Student: A tryptophan on one of the target's helices is surrounded by binder side chains at the outset. The target is a DUF3892 domain-containing protein from Commensalibacter, possibly just one domain of it, and the binder is a nanobody, numbered sequentially.

Target sequence: MEYFMMNKWVDYVITEVRYNNERSHIVAFKCWRHIGAELIGPDIRSRADIINAIDNENLVFITEYKGEDGKWEKGGDVGIVMVGNEKFLRTDANPETRDNLGNLPEL

Starting nanobody: QVQLQESGGGLVQAGGSLRLSCVASGRSISNFLMVWFRQAPGKERKFVAAIFRTKTLYAESVKGRFTISRDNAKNTVHLQMNSLKPEDTAVYYCHSYSFKTFDEYWGKGTQVTVSS

Backbone model:
Amino acid sequence: MEYFMMNKWVDYVITEVRYNNERSHIVAFKCWRHIGAELIGPDIRSRADIINAIDNENLVFITEYKGEDGKWEKGGDVGIVMVGNEKFLRTDANPETRDNLGNLPEL
Amino acid sequence: QVQLQESGGGLVQAGGSLRLSCVASGRSISNFLMVWFRQAPGKERKFVAAIFRTKTLYAESVKGRFTISRDNAKNTVHLQMNSLKPEDTAVYYCHSYSFKTFDEYWGKGTQVTVSS
């Protein structure tokens, strides 16, 4: 079921990422603040900043990407999946031991 | 885990009011998206209202008549339904979603019947 309300709750949008060498963790995030109908930024944020914003500040992050027509499309909600004692940033609930925000362009 | 239990449904005359409650147990729902859906016989489940933190959203068909609210101390979400119409007749379901963990939960529903 499509929740037409998805964008009402969004605080930030992530559009690009940079992985570490092992590609297990994202180390930098290109983020945009979502205010009204506009995106403000970008700012480059660290993994620790994103985790803190989600876990402690309860901010809602989504991903967006450019489709083949050049228009922005919504990816997914960005959450934290626990595997053992480790936190991973993902757009799905799969308990893999790596970050994965989809096929975003790399910084 | 979260368990959701709806109450407050019943039979009411058109123009009347009902107040639905959804009590959550297991975890605090203060940081969950809480949603009311409804499903009339033979129809798809439809969005009614949602609340996340202090922000609310309503289906156009219920704006001005229904109010969603949250009581975090009681881990409860309410739906105040005023000026009820026969077309509001449905089973009303409480739904919760965590943006953080992707967890979702559904209540079993409560019947609302609005007579002419």

What surrounds that tryptophan?

Tutor: The target's Trp9 meets the binder's Leu33, Ala50, Phe52, Lys55, Leu57 and Phe99. All the structures and binding effects we discuss are computed, and none is measured. Each design is compared with the reference, the best so far, initially the starting nanobody.

Student: Substitutions are all in the binder, then. What does glutamate 104 to glutamine do?

Tutor: It ranks far worse, with no reliable binding pose. Glu104, in CDR3, has no steady contact with the target, so contacts don't explain the cost of removing its charge.

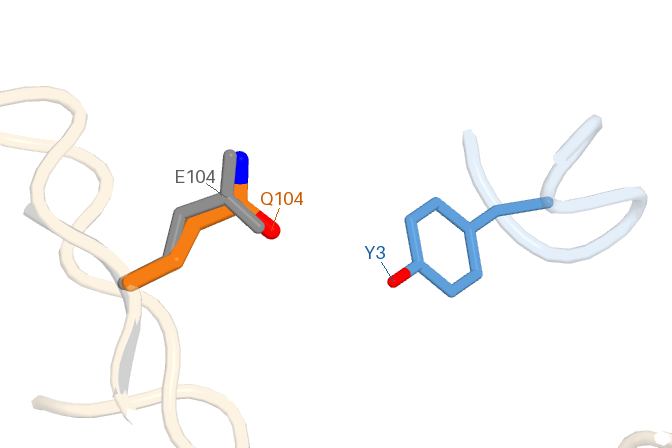
Glutamate 104 to glutamine near target Tyr3, overlaid on the reference pose, with the old side chain gray, the new orange and target residues blue. Dashes in these pictures mark polar contacts in a single prediction; some don't hold up in repeat predictions, and the text doesn't count them.

Student: And phenylalanine 52 to arginine, in CDR2?

Tutor: Predicted affinity falls sharply. Phe52 lies against the target's Trp9 and Val60, while the arginine design cannot be placed confidently. In this setting, a positive charge may be a poor exchange for that hydrophobic ring.

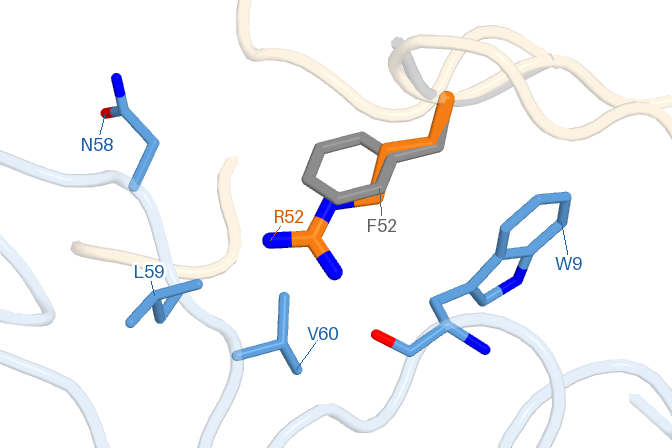
Phenylalanine 52 to arginine, overlaid on the reference pose, with target Trp9, Asn58 and Val60.

Student: How does threonine 56 to leucine fare?

Tutor: It is predicted to be very damaging, leaving the pose uncertain. Thr56 hydrogen-bonds through its backbone to the target's Lys8. Leucine has the same backbone atoms, so perhaps the small, polar side chain helps shape CDR2.

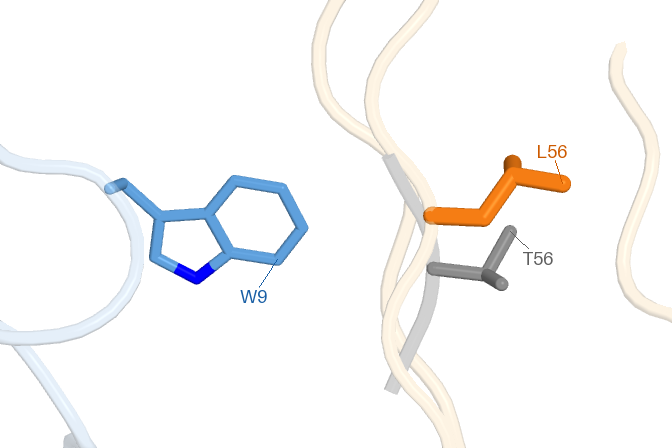
Threonine 56 to leucine, with target Trp9.

Student: What about leucine 57 to aspartate?

Tutor: That ranks better and becomes the reference. Leu57, in CDR2, touches the target's Phe4, Met5, Lys8 and Trp9; Asp57 keeps only the last two. A negative charge beside Lys8 plausibly outweighs the lost hydrophobic packing.

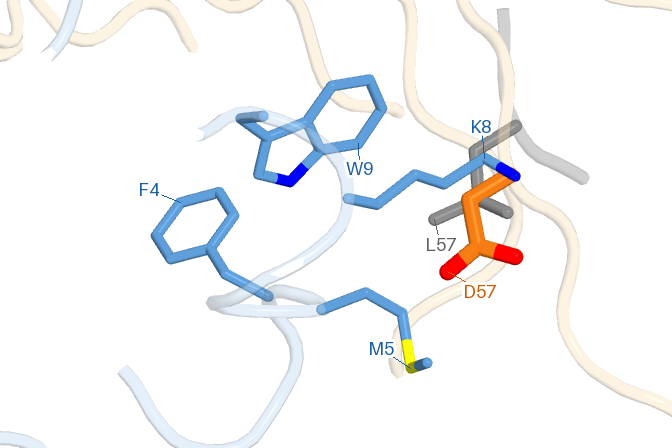
Leucine 57 to aspartate, with target Phe4, Met5, Lys8 and Trp9.

Student: With Asp57 present, what does phenylalanine 52 to arginine do?

Tutor: Predicted binding is again greatly reduced. The ring's contacts with the target's Trp9 and Val60 give way to an uncertain pose, so Asp57 alone doesn't make arginine acceptable here.

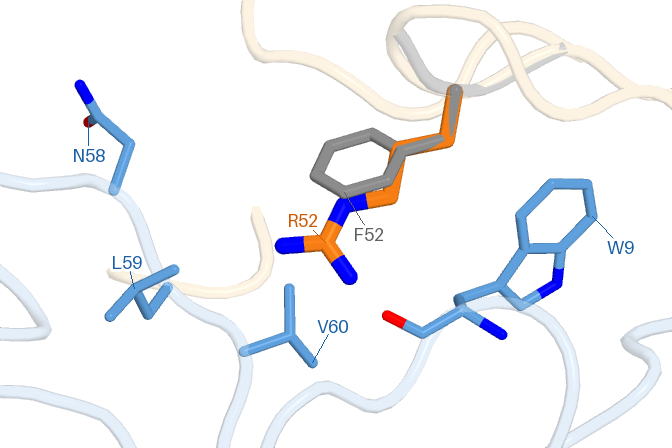
Phenylalanine 52 to arginine, overlaid on the Asp57 reference pose, with target Trp9, Asn58 and Val60.

Student: What happens with phenylalanine 102 to tyrosine, in CDR3?

Tutor: It is predicted to destabilize the complex severely. Phe102 rests on the target's strand residues Asp77 and Gly79 and loop residues Thr91, Asp92 and Ala93. Tyrosine yields no dependable pose, suggesting that its hydroxyl lacks room or a partner.

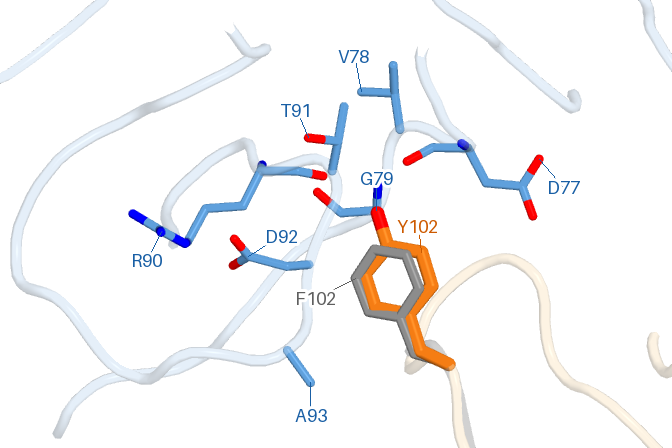
Phenylalanine 102 to tyrosine, overlaid on the reference pose, with target Asp77, Gly79 and Thr91 to Ala93.

Student: And lysine 100 to tyrosine?

Tutor: This design ranks far worse and has no convincing placement. Lys100, in CDR3, leans on the target's Ile54 and makes a backbone-to-backbone hydrogen bond with Ile80. A broad ring might disturb that pairing where a flexible chain fits.

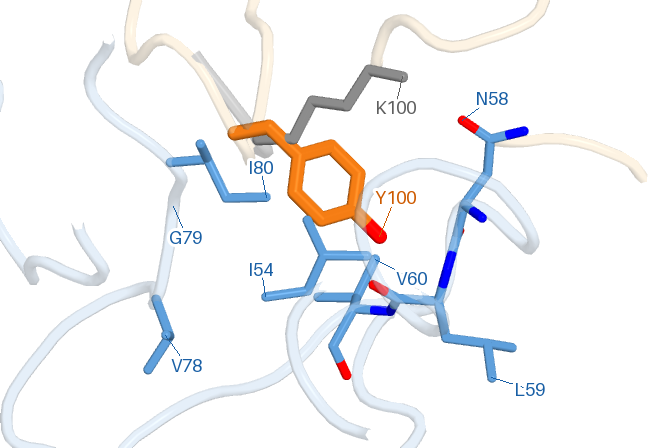
Lysine 100 to tyrosine, overlaid on the reference pose, with target Ile54 and Ile80.

Student: Where does isoleucine 51 to proline leave us?

Tutor: With a steep fall in predicted affinity and an unresolved pose. Ile51 only grazes the target's Trp9. Proline restricts the backbone and removes its amide hydrogen, which could distort CDR2.

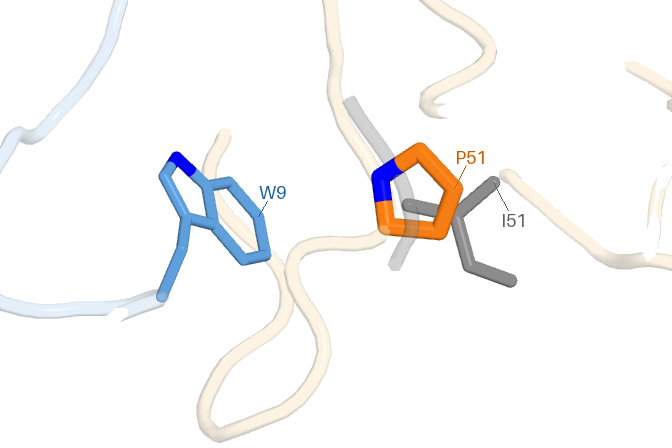
Isoleucine 51 to proline, overlaid on the reference pose, with target Trp9.

Student: What does phenylalanine 102 to asparagine give?

Tutor: Greatly reduced predicted binding, with no trustworthy pose. A small, polar amide probably cannot replace the flat surface that the ring lays over the target's Gly79 and neighboring loop.

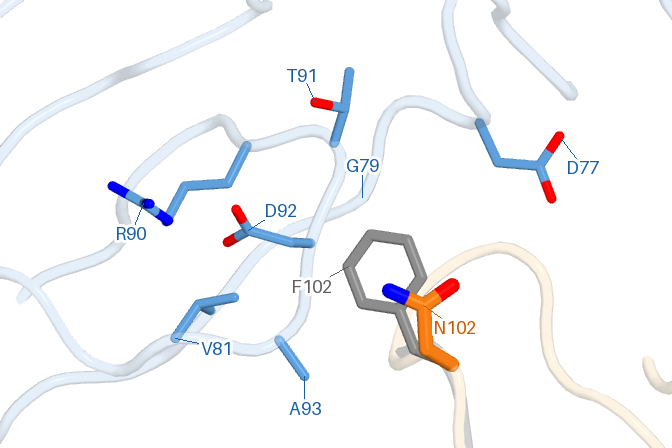
Phenylalanine 102 to asparagine, overlaid on the reference pose, with target Asp77, Gly79 and Thr91 to Ala93.

Student: How about phenylalanine 99 to isoleucine?

Tutor: It is predicted to be highly damaging. Phe99, in CDR3, spans the target's Trp9, Val60 and Asp77, whereas the isoleucine design finds no clear position. Isoleucine is hydrophobic too, but may be too short and branched to bridge them.

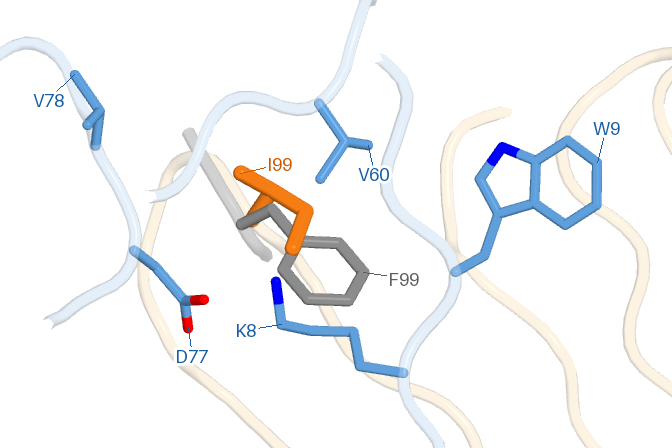
Phenylalanine 99 to isoleucine, with target Trp9, Val60 and Asp77.

Student: And alanine 50 to tyrosine, in CDR2?

Tutor: The complex is predicted to be strongly destabilized, and its arrangement becomes uncertain. Ala50 puts just a methyl group against the target's Trp9. A large ring would probably crowd the tryptophan.

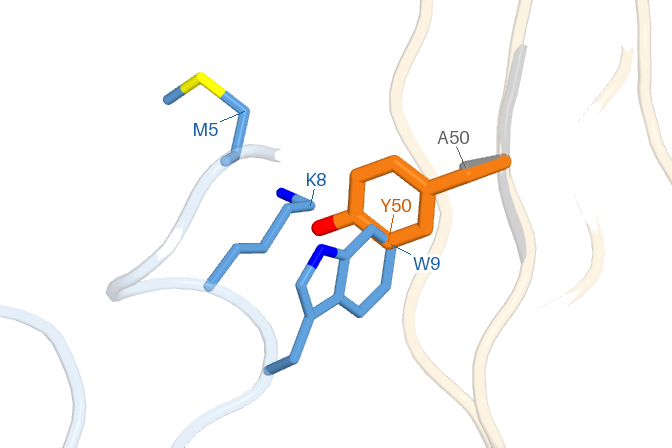
Alanine 50 to tyrosine, overlaid on the reference pose, with target Met5, Lys8 and Trp9.

Student: What comes of histidine 95 to tryptophan?

Tutor: It ranks far below the reference, without a credible pose. His95, at the base of CDR3, hydrogen-bonds to the target's Tyr3. Tryptophan's bulk could disrupt that bond or the loop's own packing.

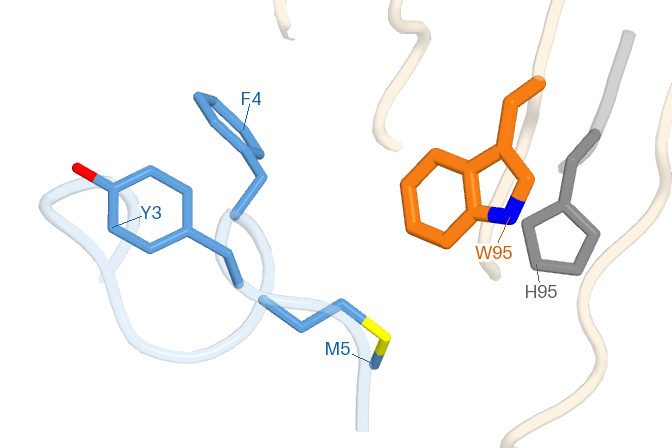
Histidine 95 to tryptophan, with target Tyr3, Phe4 and Met5.

Student: How does phenylalanine 99 to methionine compare?

Tutor: Predicted affinity falls a long way, and the pose is doubtful. Methionine is longer and more flexible than isoleucine, yet neither stands in for the ring. The target's Trp9 and Val60 seem to favor a flat aromatic partner here.

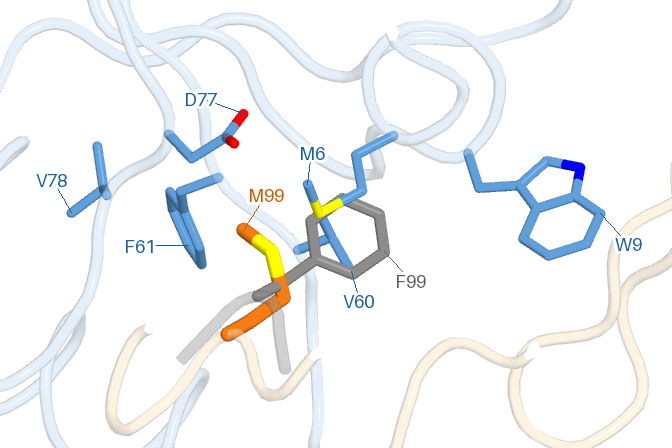
Phenylalanine 99 to methionine, with target Trp9, Val60 and Asp77.

Student: And phenylalanine 102 to leucine?

Tutor: That is predicted to be severely damaging, with no settled pose. Leucine preserves hydrophobicity but loses the flat face, so shape appears to matter over the target's Gly79, which has no side chain.

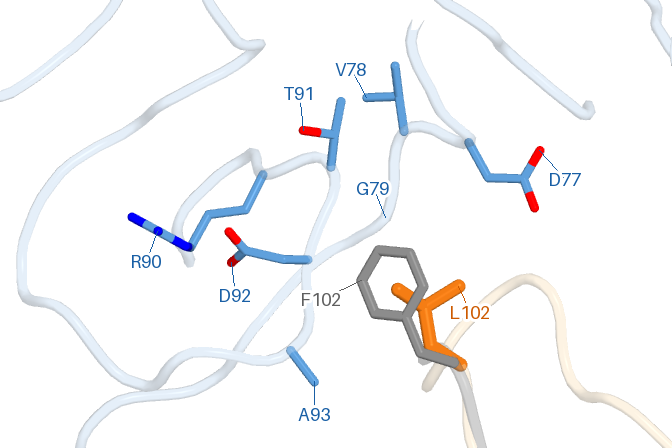
Phenylalanine 102 to leucine, overlaid on the reference pose, with target Asp77, Gly79 and Thr91 to Ala93.

Student: What does arginine 53 to tyrosine do?

Tutor: Predicted binding is improved, and this design becomes the reference. Arg53, in CDR2, hydrogen-bonds to the target's backbone at Glu57 and Asn58. Tyr53 both hydrogen-bonds to Asn58 and rests against it, although the binder's Asn31 loses its packing there. A ring with a polar tip may cover this loop better.

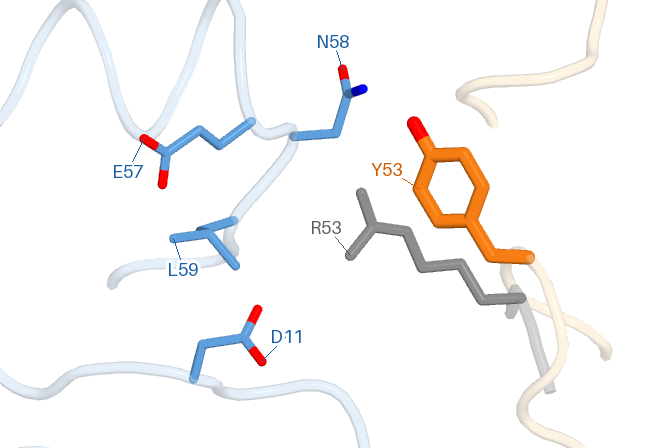
Arginine 53 to tyrosine, with target Glu57 and Asn58.

Student: What about phenylalanine 102 to aspartate?

Tutor: It ranks far worse, and no reliable pose emerges. The ring's packing surface goes, and a negative charge would sit near the target's Asp77 and Asp92, probably adding repulsion.

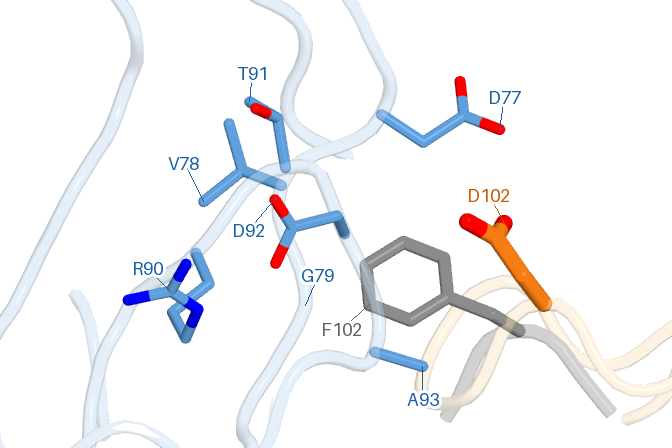
Phenylalanine 102 to aspartate, overlaid on the reference pose, with target Asp77, Gly79 and Asp92.

Student: And phenylalanine 52 to arginine on the current reference?

Tutor: This time predicted affinity rises, and it becomes the reference, alongside Asp57 and Tyr53. Arg52 gives up the target's Val60 but still lies against Trp9, and adds a hydrogen bond to the backbone of Asn58. The binder's framework residue Phe47 also gains contact with the target's Met5.

Student: Why the different answer?

Tutor: Only position 53 differs from the previous attempt. With Arg53, two adjacent arginines may have repelled each other or competed for the Asn58 backbone. With Tyr53, Arg52 can take that bond, and might also make a cation–π interaction with Trp9.

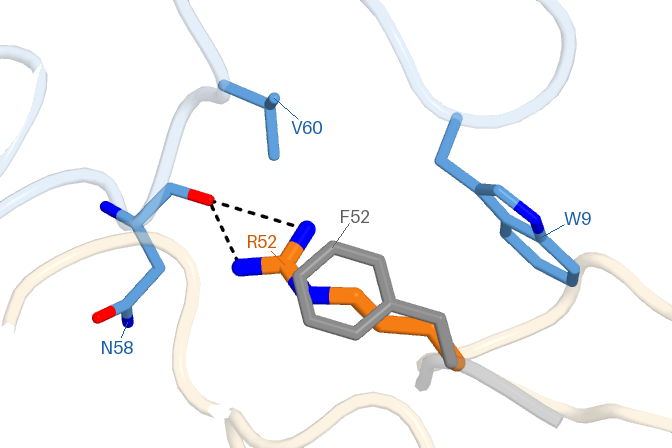
Phenylalanine 52 to arginine, with target Trp9, Asn58 and Val60.

Student: How does lysine 55 to tyrosine fare?

Tutor: Predicted binding is reduced, so the reference stays. Both side chains touch the target's Trp9 from CDR2, but only lysine forms a salt bridge with Asp11. Elsewhere, the binder's Asn31 gains a hydrogen bond to Asn58, and its Val35 and Phe37 reach the target's Tyr3. Those gains apparently don't repay the lost charge pair.

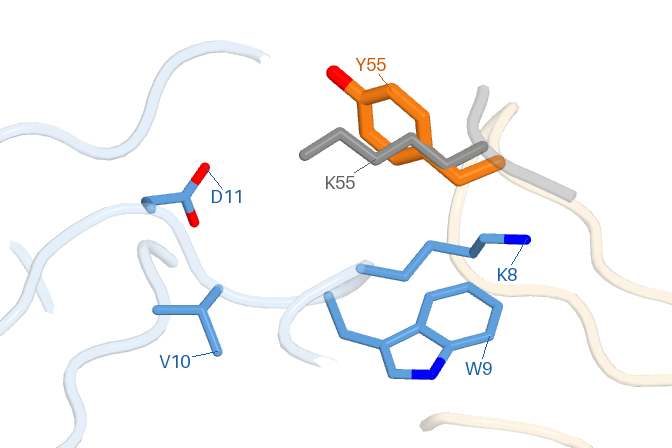
Lysine 55 to tyrosine, with target Trp9 and Asp11.

Student: And tyrosine 97 to glutamine?

Tutor: It is predicted to destabilize the complex greatly, leaving the pose undetermined. Tyr97, in CDR3, hydrogen-bonds to the target's Asp77. Glutamine can donate hydrogen bonds too, but may lack the reach and rigidity.

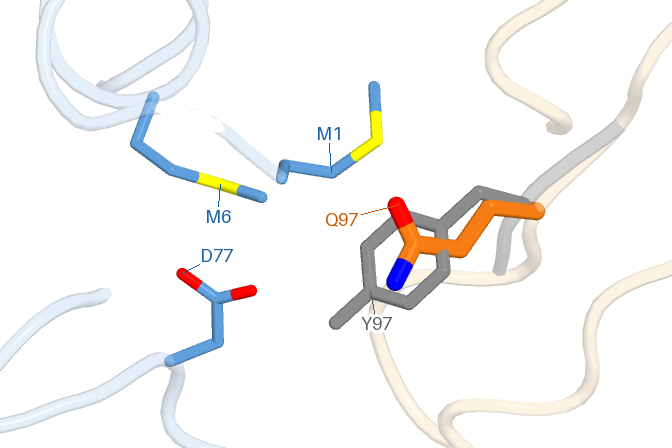
Tyrosine 97 to glutamine, overlaid on the reference pose, with target Met1, Met6 and Asp77.

Student: Which design is best overall?

Tutor: The one combining leucine 57 to aspartate, arginine 53 to tyrosine and phenylalanine 52 to arginine. It ranks far better than the start, with a confidently predicted interface.

Final nanobody: QVQLQESGGGLVQAGGSLRLSCVASGRSISNFLMVWFRQAPGKERKFVAAIRYTKTDYAESVKGRFTISRDNAKNTVHLQMNSLKPEDTAVYYCHSYSFKTFDEYWGKGTQVTVSS

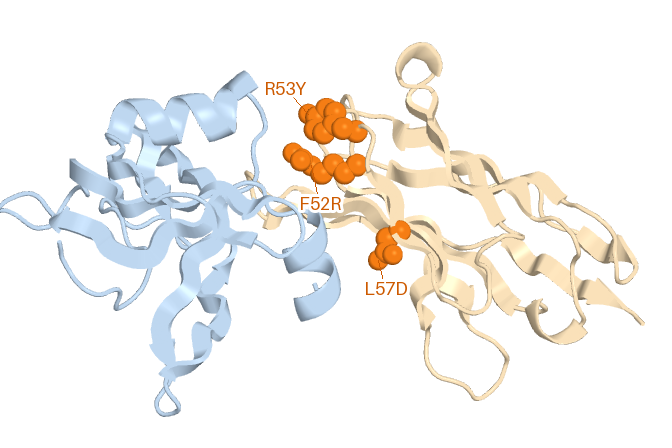
The final complex, with the target pale blue, the binder pale orange and side chains that differ from the start as orange spheres.

Student: So what does this target want from a binder?

Tutor: The predictions favor enclosing its Trp9 with a small Ala50, an aromatic Phe99, and the side chains of Leu33, Arg52, Lys55 and Asp57. They also favor matched charges: in the final model, the binder's Asp57, Lys55 and Lys100 form salt bridges with the target's Lys8, Asp11 and Asp55, respectively.

The target's Asn58 suits Tyr53 and Arg52 together. Its Asp77 takes a hydrogen bond from Tyr97, and the surface around Gly79 prefers phenylalanine at binder position 102 to every alternative tried.

The predictions argue against arginines at both 52 and 53, bulk at 50 or 95, tyrosine replacing either interface lysine, and nonaromatic residues at 97 or 99. They also favor keeping Ile51, Thr56 and Glu104, even though those side chains do little directly against the target.